# Reading the interface between a nanobody and transcription factor AP-2

The starting design is a 112-residue nanobody that rests all three of its binding loops, CDR1, CDR2 and CDR3, on a surface of helices and loops. Its target is transcription factor AP-2 from Strongyloidea, or possibly one domain of that protein.

Target sequence: MSECRLQLALLILQVYCTVPGRTSLLSSTTKYRVTVGEIQRRISPPECLNASLLGGILRRAKSKDGGKTLRDSLKKIGLTLPAGRRKQANVTAWTALVEEEAVHMAKDFALVCEKEFHAREIGIYLTKASLSIDQDLIKRRTMLENSKKIVSELCDLLSADRTPLTPFIAFTRPTITLDPNVQQHLSHYTLMTHGFGGVAMVAVLESVKGVIEESIKYLDRTCSQTMYIPYNIR

Starting design: EVQLVESGGGLVQAGGSLRLSCVASGIDFLSPVMAWYRQPPGNERDWVATIFFQLSDYADSVKGRFTVSRDNAKNTLYLQMNSLEPEDTATYYCWDYELGIWGQGTLVTVSS

The two are predicted to dock like this:
């Protein structure tokens, strides 16, 4: 066990400030923590936030001196804001979301997908539509099983993402690692979505897998309930 | 192909200094979480230092003497080693936590 890694982990997890939620109906009712780790991630590549944007996100830059005060505060904890020459990522509405809120939104999205996306009815509908064109139940079931495997492989890949959103992920050595180029692309995606993207993608893939599973259940019930006499029984 | 290549090792007398480099190739930018490890002769790899974006931490045995840094424009991780002691003799490896890859190592020998 490395005691030195614990000290770095504690600093990275330290709360720098809290901010009101951007998606709240009353902006003062839900507050989200901004850690030292979030600030270092977002002022670093690929996002490279400048003092003005970071100050706005942290609700500190009301005056012309706000950027200087923010820069000084960050220097006291060992963080250096980029000079104005570094390429900053394009500003979107997403830029305003701190990581804790983005992850909260992704988890809520996953719950809404689970509760409100009617995979059973959709799976039955799509299966009936397919069978109206091609009545080969075995062919359809095989296609569905193969599709489910591909969807599961994608979920597993996203779950193996090692983007360092927390020091626990960064300092824990997993038994499985992705191809380096794939991991680097995932890291870019995860950092630019503030932790939302992986969770939300898995939620969508789980919904797709639900449609596939309900389709297979429908086929299995239809096969077992249909009195089919093979040609070779005479 | 992504590769990490260490350089800068060699023979140095106690009290001397060396600067190790780890160049990452085959990637668009240096991974944000990287580390240095070392393997003394006949022993297992020991953690030396980690850089986490802009923040760093060190093993107690090297704290105050070693400094990890990065140059993202050159895709290079550095280890500045000062006040070297014979106990620092080892093969030094860079490690990328996200990609799970090691460099080939560079030998540092500190003579008394």
């Amino acid at each position: 066990m490395s005691e030195c890694r614990l000290q770095l982990a504690l600093l990275i997890l330290q709360v720098y400030c809290t901010v009101p939620g951007r998606t709240s109906l009353l902006s003062s009712t839900t507050k989200y923590r901004v850690t030292v780790g979030e600030i270092q991630r977002r002022i670093s590549p690929p996002e490279c936030l400048n003092a003005s944007l970071l100050g706005g996100i942290l609700r500190r830059a009301k005056s012309k001196d706000g950027g200087k005060t923010l820069r000084d505060s960050l220097k006291k904890i060992g963080l250096t804001l980029p000079a104005g020459r570094r390429k900053q990522a394009n500003v979107t509405a997403w830029t305003a979301l701190v990581e804790e809120e983005a992850v909260h939104m992704a988890k809520d999205f996953a719950l809404v997908c689970e509760k409100e996306f009617h995979a059973r009815e959709i799976g039955i509908y799509l299966t009936k539509a397919s069978l109206s064109i091609d009545q080969d139940l075995i062919k359809r079931r095989t296609m569905l099983e193969n599709s489910k495997k591909i969807v599961s492989e994608l979920c597993d890949l996203l779950s193996a993402d090692r983007t360092p959103l927390t020091p626990f992920i960064a300092f824990t050595r997993p038994t499985i690692t992705l191809d380096p180029n794939v991991q680097q692309h995932l890291s870019h995606y995860t950092l630019m979505t503030h932790g939302f993207g992986g969770v939300a993608m898995v939620a969508v893939l789980e919904s797709v897998k639900g449609v596939i599973e309900e389709s297979i259940k429908y086929l299995d019930r239809t096969c077992s309930q249909t009195m089919y006499i093979p040609y070779n029984i005479r | 192909e992504v590769q990490l290549v260490e350089s800068g090792g060699g023979l140095v007398q106690a009290g001397g200094s060396l600067r190790l480099s780890c160049v990452a190739s085959g990637i668009d930018f240096l991974s944000p979480v990287m580390a240095w490890y070392r393997q003394p002769p006949g022993n297992e790899r020991d953690w030396v230092a980690t850089i986490f974006f802009q923040l760093s931490d060190y093993a107690d045995s090297v704290k105050g003497r070693f400094t990890v840094s990065r140059d993202n424009a050159k895709n290079t991780l550095y280890l500045q080693m000062n006040s070297l002691e014979p106990e620092d003799t080892a093969t030094y490896y860079c490690w990328d936590y996200e990609l799970g890859i090691w460099g080939q190592g560079t030998l540092v020998t500190v003579s008394s």

Every structure and binding outcome here is computed, and nothing has been measured. Residues are numbered sequentially along each chain, not by an antibody scheme.

In CDR1, the backbones of Asp28 and Phe29 hydrogen-bond to target Gln184, while Pro32 and Val33 lie against target Pro164. CDR2 spreads Phe52, Phe53, Gln54 and Leu55 over a patch that includes target Ile12, Gln40 and Leu79. In CDR3, Tyr97, Glu98 and Leu99 reach target Arg162, Pro180 and Gln183, and framework Trp47 sits near the target's N-terminus.

Each mutant is made from, and compared with, the best design so far, which we call the template.

## CDR3 and the surface around target Arg162

Here's my read on Glu98 to Leu: probably a gain in predicted affinity. The glutamate lies against target Pro164 and Gln183 and hydrogen-bonds to target Ser187. Leucine gives up that bond and settles against target Arg162 and Gln183, while binder Gln54 gains a backbone hydrogen bond to target Gln40. Arginine and glutamine have nonpolar stems beneath their polar tips, and leucine plausibly covers these without the cost of partly burying a charge. This mutant becomes the template.

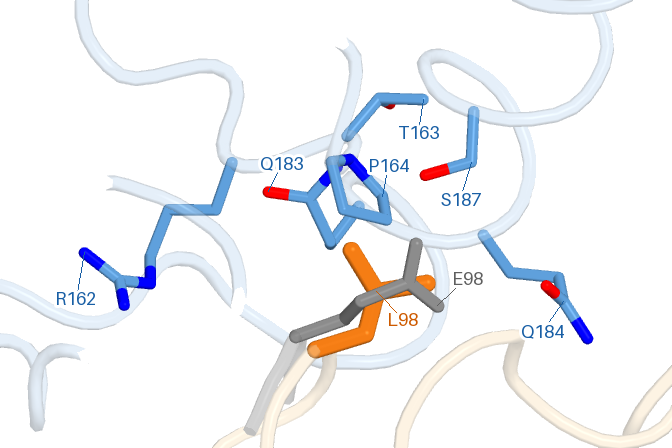
Glu98 to Leu, with the old side chain in gray, the new one in orange, and target residues including Arg162, Gln183 and Ser187 in blue. These views use one predicted model apiece and draw its polar contacts as dashes; the text counts only contacts that most of the models share.

With Ala59 to Leu in CDR2 and Tyr97 to Pro in CDR3, the binder may well, by prediction, bind the target far less avidly. Ala59 only grazes target Cys4, and leucine finds no lasting partner. Tyr97, which in this template rests on target Phe171, gives way to a proline that makes a backbone hydrogen bond to target Arg162. Binder Phe52 and Phe53 also lose contact with target Gln40 and Ser44, respectively. Proline may constrain the loop awkwardly, but the two effects cannot be separated. Neither replacement is kept.

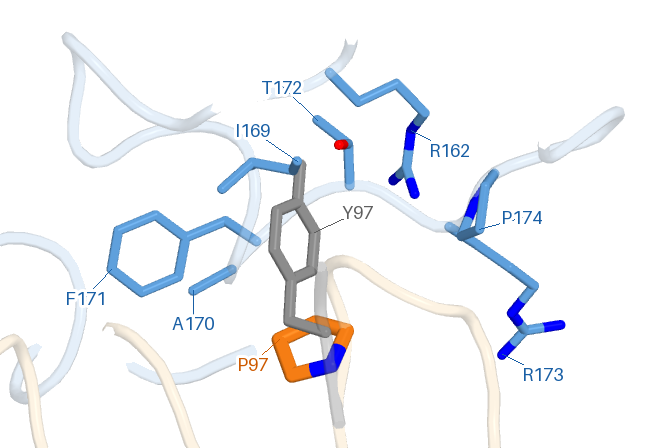
Tyr97 to Pro beside target Arg162, Ala170 and Phe171.

## The loops facing target Gln40 and Pro180

Introducing Gln54 to Ser in CDR2 is predicted to lower binding sharply. Glutamine lies along target Gln40, bonds to it through its own backbone, and hydrogen-bonds to the backbone of target Thr80. Serine bonds only to Gln40 and is probably too short to bridge both sites. A new contact between binder Leu99 and target Gln184 does not compensate, so Gln54 stays.

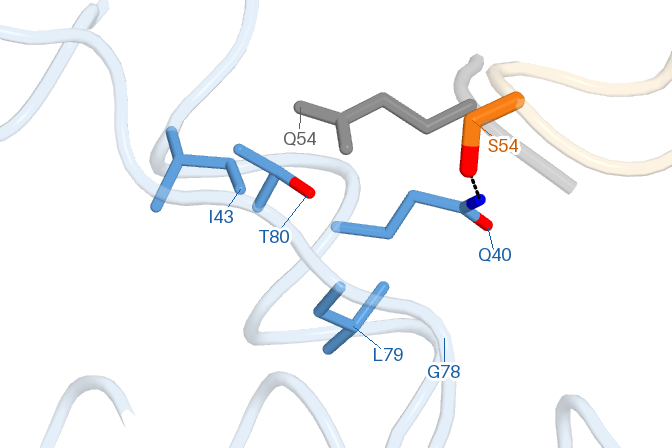
Gln54 to Ser near target Gln40, Leu79 and Thr80.

Here's my read on Leu99 to Gly in CDR3: probably a large loss in computed affinity. Leucine covers target Pro180 and Gln183, whereas the mutant cannot be placed reliably on the target. Glycine removes the nonpolar side chain and loosens the backbone, and either could matter. The template is unchanged.

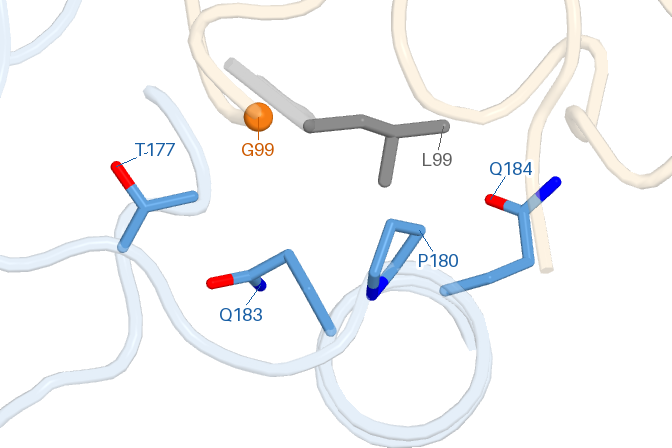
Leu99 to Gly, overlaid on the template's pose, with target Pro180, Gln183 and Gln184.

With Gly26 to Leu in CDR1, the modelled binder may well hold the target much less avidly. Both residues merely brush target Asn181, so the contacts do not explain the result. The loop may need a backbone shape that glycine adopts more easily, and Gly26 is retained.

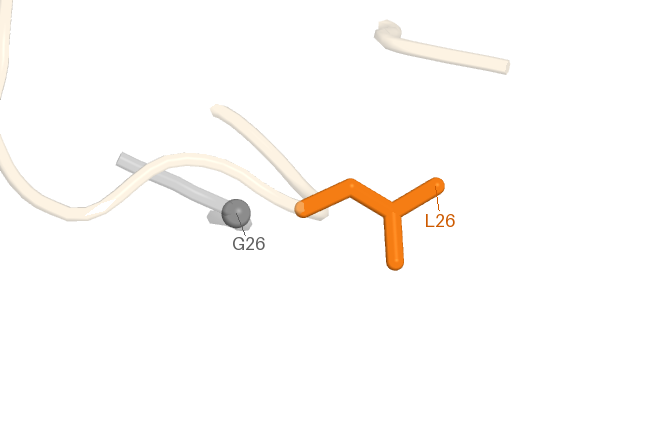
Gly26 to Leu, with no target residue near enough to be drawn.

## CDR2 and its neighbouring loops

Introducing Phe53 to Tyr in CDR2 and Trp95 to Gly in CDR3 is expected to lower binding greatly. In the template, Phe53 lies across target Gln40, Arg41 and Ser44, while Trp95 has no consistent target partner. The mutant has no dependable binding arrangement to inspect. A large ring at the base of CDR3 could support the loop without touching the target, although this pair does not isolate that effect. Both replacements are dropped.

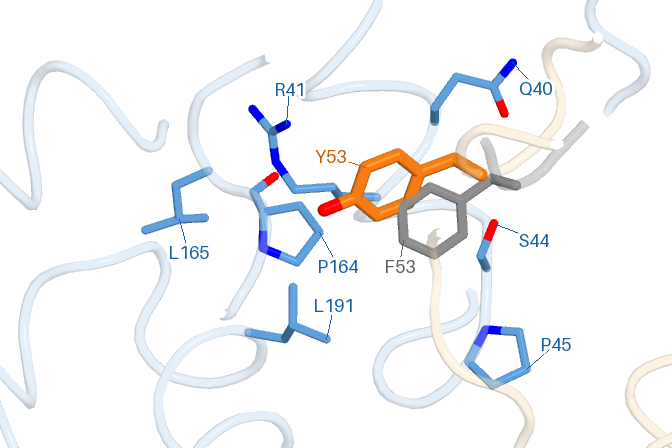
Phe53 to Tyr, overlaid on the template's pose, with target Gln40, Arg41 and Ser44.

Here's my read on Pro32 to Lys in CDR1 with Asp57 to Met in CDR2: probably a steep loss in predicted affinity. Pro32 sits against target Pro164, and Asp57 against target Leu8. The mutant's position on the target is uncertain, so its contacts cannot tell us which replacement matters more. The template stands.

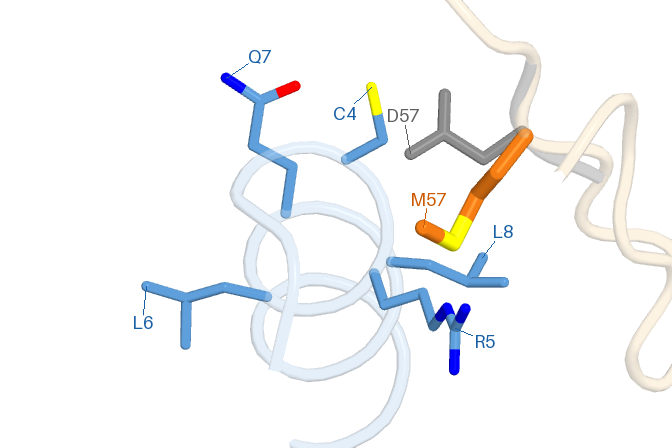
Asp57 to Met, overlaid on the template's pose, with target Arg5, Gln7 and Leu8.

With Asp57 to Gly and Leu99 to Gly, the prediction is that the binder may well bind far less avidly. Gly57 scarcely reaches target Leu8, and Gly99 only skims target Thr177 and Pro180. Binder Phe53 picks up target Pro164 and Leu191, and binder Gln54 picks up target Ile43, but binder Phe29 loses target Pro45, Pro46 and Leu191. Since Leu99 to Gly does badly alone, it could account for this result. Neither glycine is carried forward.

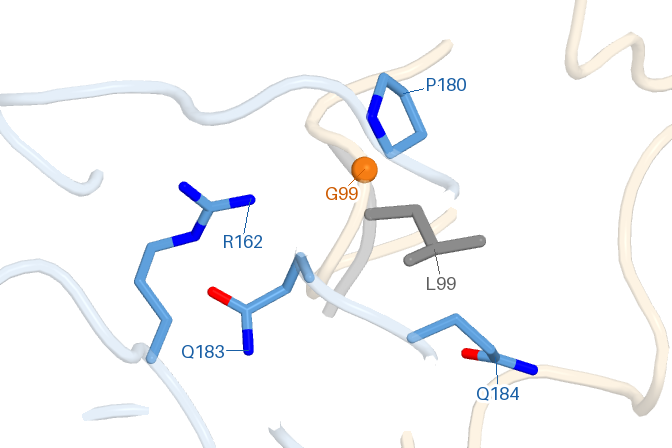
Leu99 to Gly near target Arg162, Pro180 and Gln183.

Introducing Phe52 to Tyr and Asp57 to Gly, both in CDR2, is predicted to lower binding. Phe52 touches target Ile12, Gln40, Pro164 and Ala170. Tyrosine keeps Ile12 and Pro164 and adds hydrogen bonds to target Arg41 and the Pro164 backbone. Gly57 largely lets go of target Leu8, and although binder Asp60 meets target Cys4, binder Phe29 again loses target Pro45, Pro46 and Leu191. The new bonds apparently do not repay the lost packing, and the template stays.

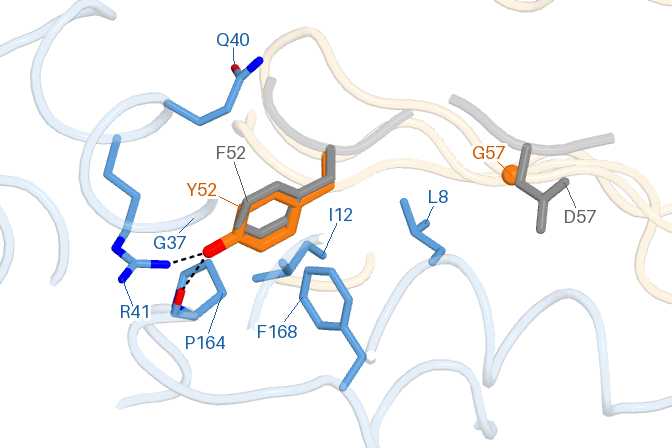
Phe52 to Tyr and Asp57 to Gly, with target Leu8, Ile12, Arg41 and Pro164.

## Nonpolar patches around target Pro164, Leu79 and Leu191

Here's my read on Ile27 to Thr with Pro32 to Met, both in CDR1: probably a large loss in modelled affinity. Threonine turns a glancing contact with target Gln184 into a hydrogen bond, and methionine keeps target Pro164 while reaching target Leu191. However, binder Phe29 loses that same Leu191, and binder Val33 and Phe52 lose target Pro164 and Gln40, respectively. Methionine may crowd its neighbours or lack proline's useful rigidity, though threonine could also contribute. Neither is kept.

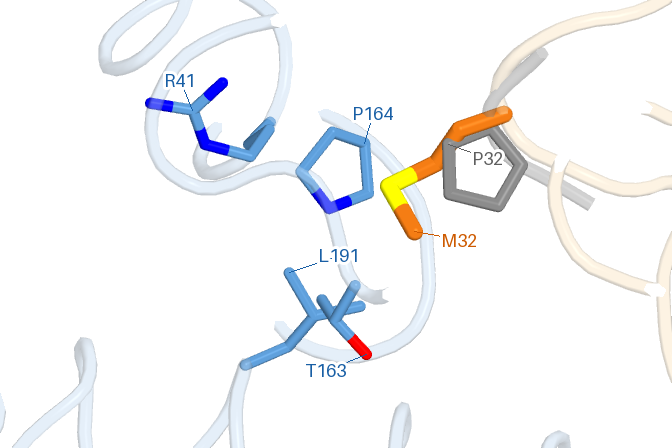
Pro32 to Met beside target Arg41, Pro164 and Leu191.

With Leu55 to Tyr in CDR2 and Leu99 to Ser in CDR3, the binder may well, as computed, bind much less avidly. Leu55 normally nestles against target Leu11, Gln40 and Leu79, and Leu99 against target Pro180 and Gln183. No trustworthy placement emerges for the mutant. Tyrosine may be too bulky, and serine, like glycine, may offer too little nonpolar surface. Both leucines remain.

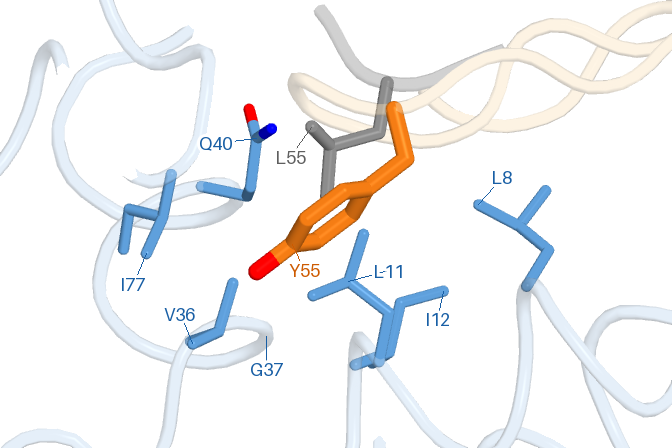
Leu55 to Tyr, overlaid on the template's pose, with target Leu8, Leu11 and Gln40.

Introducing Phe29 to Ile in CDR1 is expected to lower binding severely. Phenylalanine fits among target Pro45, Pro46, Gln184, Ser187, His188 and Leu191, with a backbone hydrogen bond to Gln184. The mutant's binding geometry is unresolved. Isoleucine is also hydrophobic, so the site probably depends on the ring's reach and flat shape. Phe29 stays.

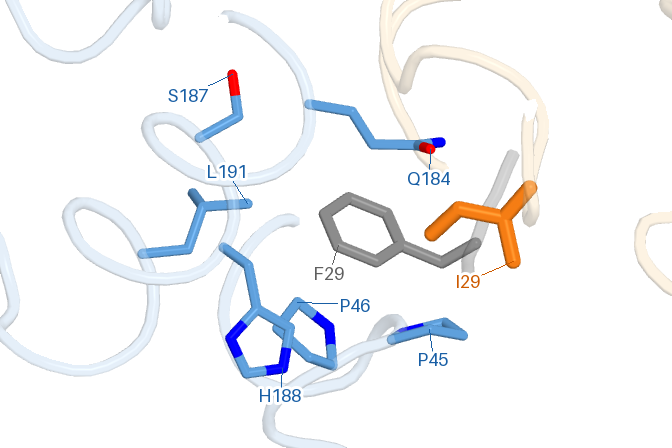
Phe29 to Ile among target Pro45, Pro46, His188 and Leu191.

Here's my read on Pro32 to Lys alone: probably a major loss in predicted affinity. Proline rests on target Pro164, while the lysine mutant again cannot be positioned with confidence. This replacement could therefore explain the earlier loss alongside Asp57 to Met. Taken with the methionine mutant, it suggests that long, flexible side chains suit this position poorly. The template keeps proline.

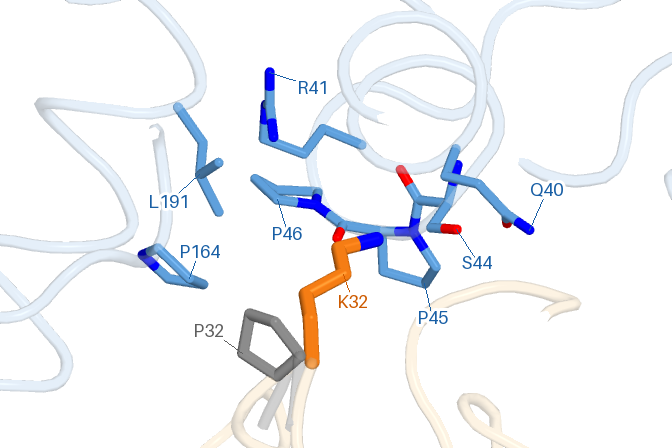
Pro32 to Lys, overlaid on the template's pose, with target Arg41, Pro164 and Leu191.

## The surfaces around target Thr172 and Arg41

With Tyr97 to Gln in CDR3, the modelled binder may well bind the target more avidly. Tyrosine's contact with target Phe171 is exchanged for a hydrogen bond to the backbone of target Thr172, and binder Asp28 gains a backbone hydrogen bond to target Gln184. A flexible amide plausibly suits this exposed stretch of backbone, offering side-chain bonding that proline cannot and less bulk than tyrosine. This mutant becomes the template.

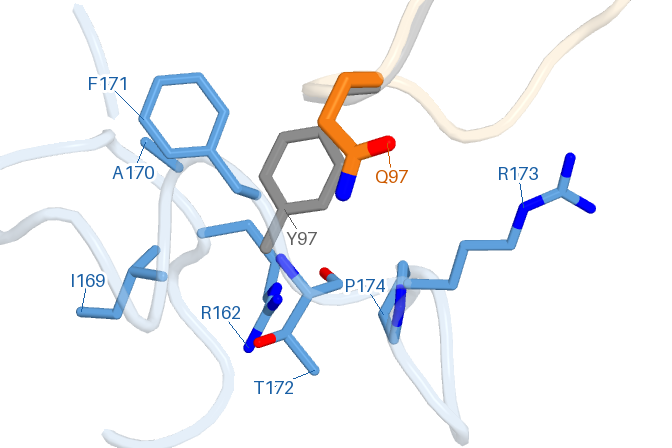
Tyr97 to Gln beside target Ile169, Phe171 and Thr172.

Introducing Phe53 to Tyr in CDR2 and Gly100 to Asp in CDR3 is predicted to raise binding. Tyrosine preserves the ring's contacts with target Gln40, Arg41 and Ser44, and aspartate rests against target Thr177, which glycine hardly reaches. Binder Gln97 gains contact with target Ala170 and a hydrogen bond to the backbone of target Ile169. Meanwhile, binder Val33 and Phe52 lose target Pro164, and binder Leu55 loses target Gln40.

Aspartate may steady CDR3, but neither replacement can take the credit alone, and both are carried forward. Tyrosine's acceptability here points to Trp95 to Gly as the likelier problem in the earlier pair, although the template has since changed.

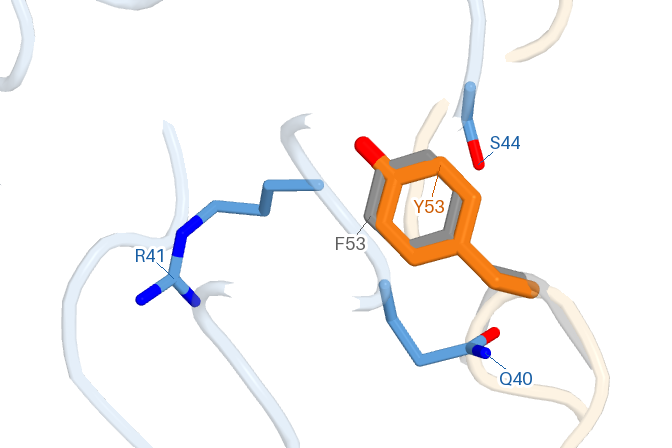
Phe53 to Tyr against target Gln40, Arg41 and Ser44.

## The whole interface

The best design combines Phe53 to Tyr, Tyr97 to Gln, Glu98 to Leu and Gly100 to Asp. It is predicted to bind far better than the starting design, and its interface is modelled with confidence.

Final design: EVQLVESGGGLVQAGGSLRLSCVASGIDFLSPVMAWYRQPPGNERDWVATIFYQLSDYADSVKGRFTVSRDNAKNTLYLQMNSLEPEDTATYYCWDQLLDIWGQGTLVTVSS

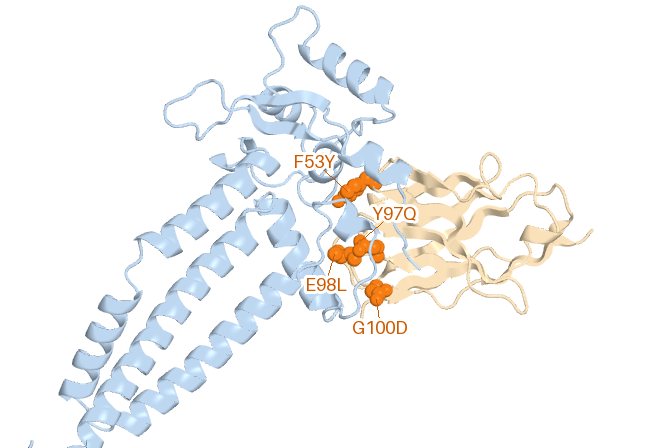
The final complex, with the target in pale blue, the binder in pale orange, and side chains that differ from the start as orange spheres.

In CDR1, the predictions favor an aromatic Phe29 against target Pro45, Pro46, His188 and Leu191, and a compact Pro32 on target Pro164. In CDR2, they favor Phe52 near target Ile12, an aromatic ring at position 53, a glutamine at 54 long enough to link target Gln40 and Thr80, and Leu55 beside target Leu79. In CDR3, they favor an amide at 97 that can bond to target backbone, leucines at 98 and 99 around target Gln183, and Asp100, at least when paired with Tyr53.

The predictions argue against shortening binder Gln54, stripping the side chain from Leu99, exchanging the Phe29 ring for isoleucine, or placing leucine at 26 or lysine at 32. Paired replacements also suggest, less firmly, keeping Trp95 and Asp57 and avoiding proline at 97. On this surface, a new hydrogen bond is not enough by itself to improve predicted binding, particularly when binder Phe29 loses its packing along the way.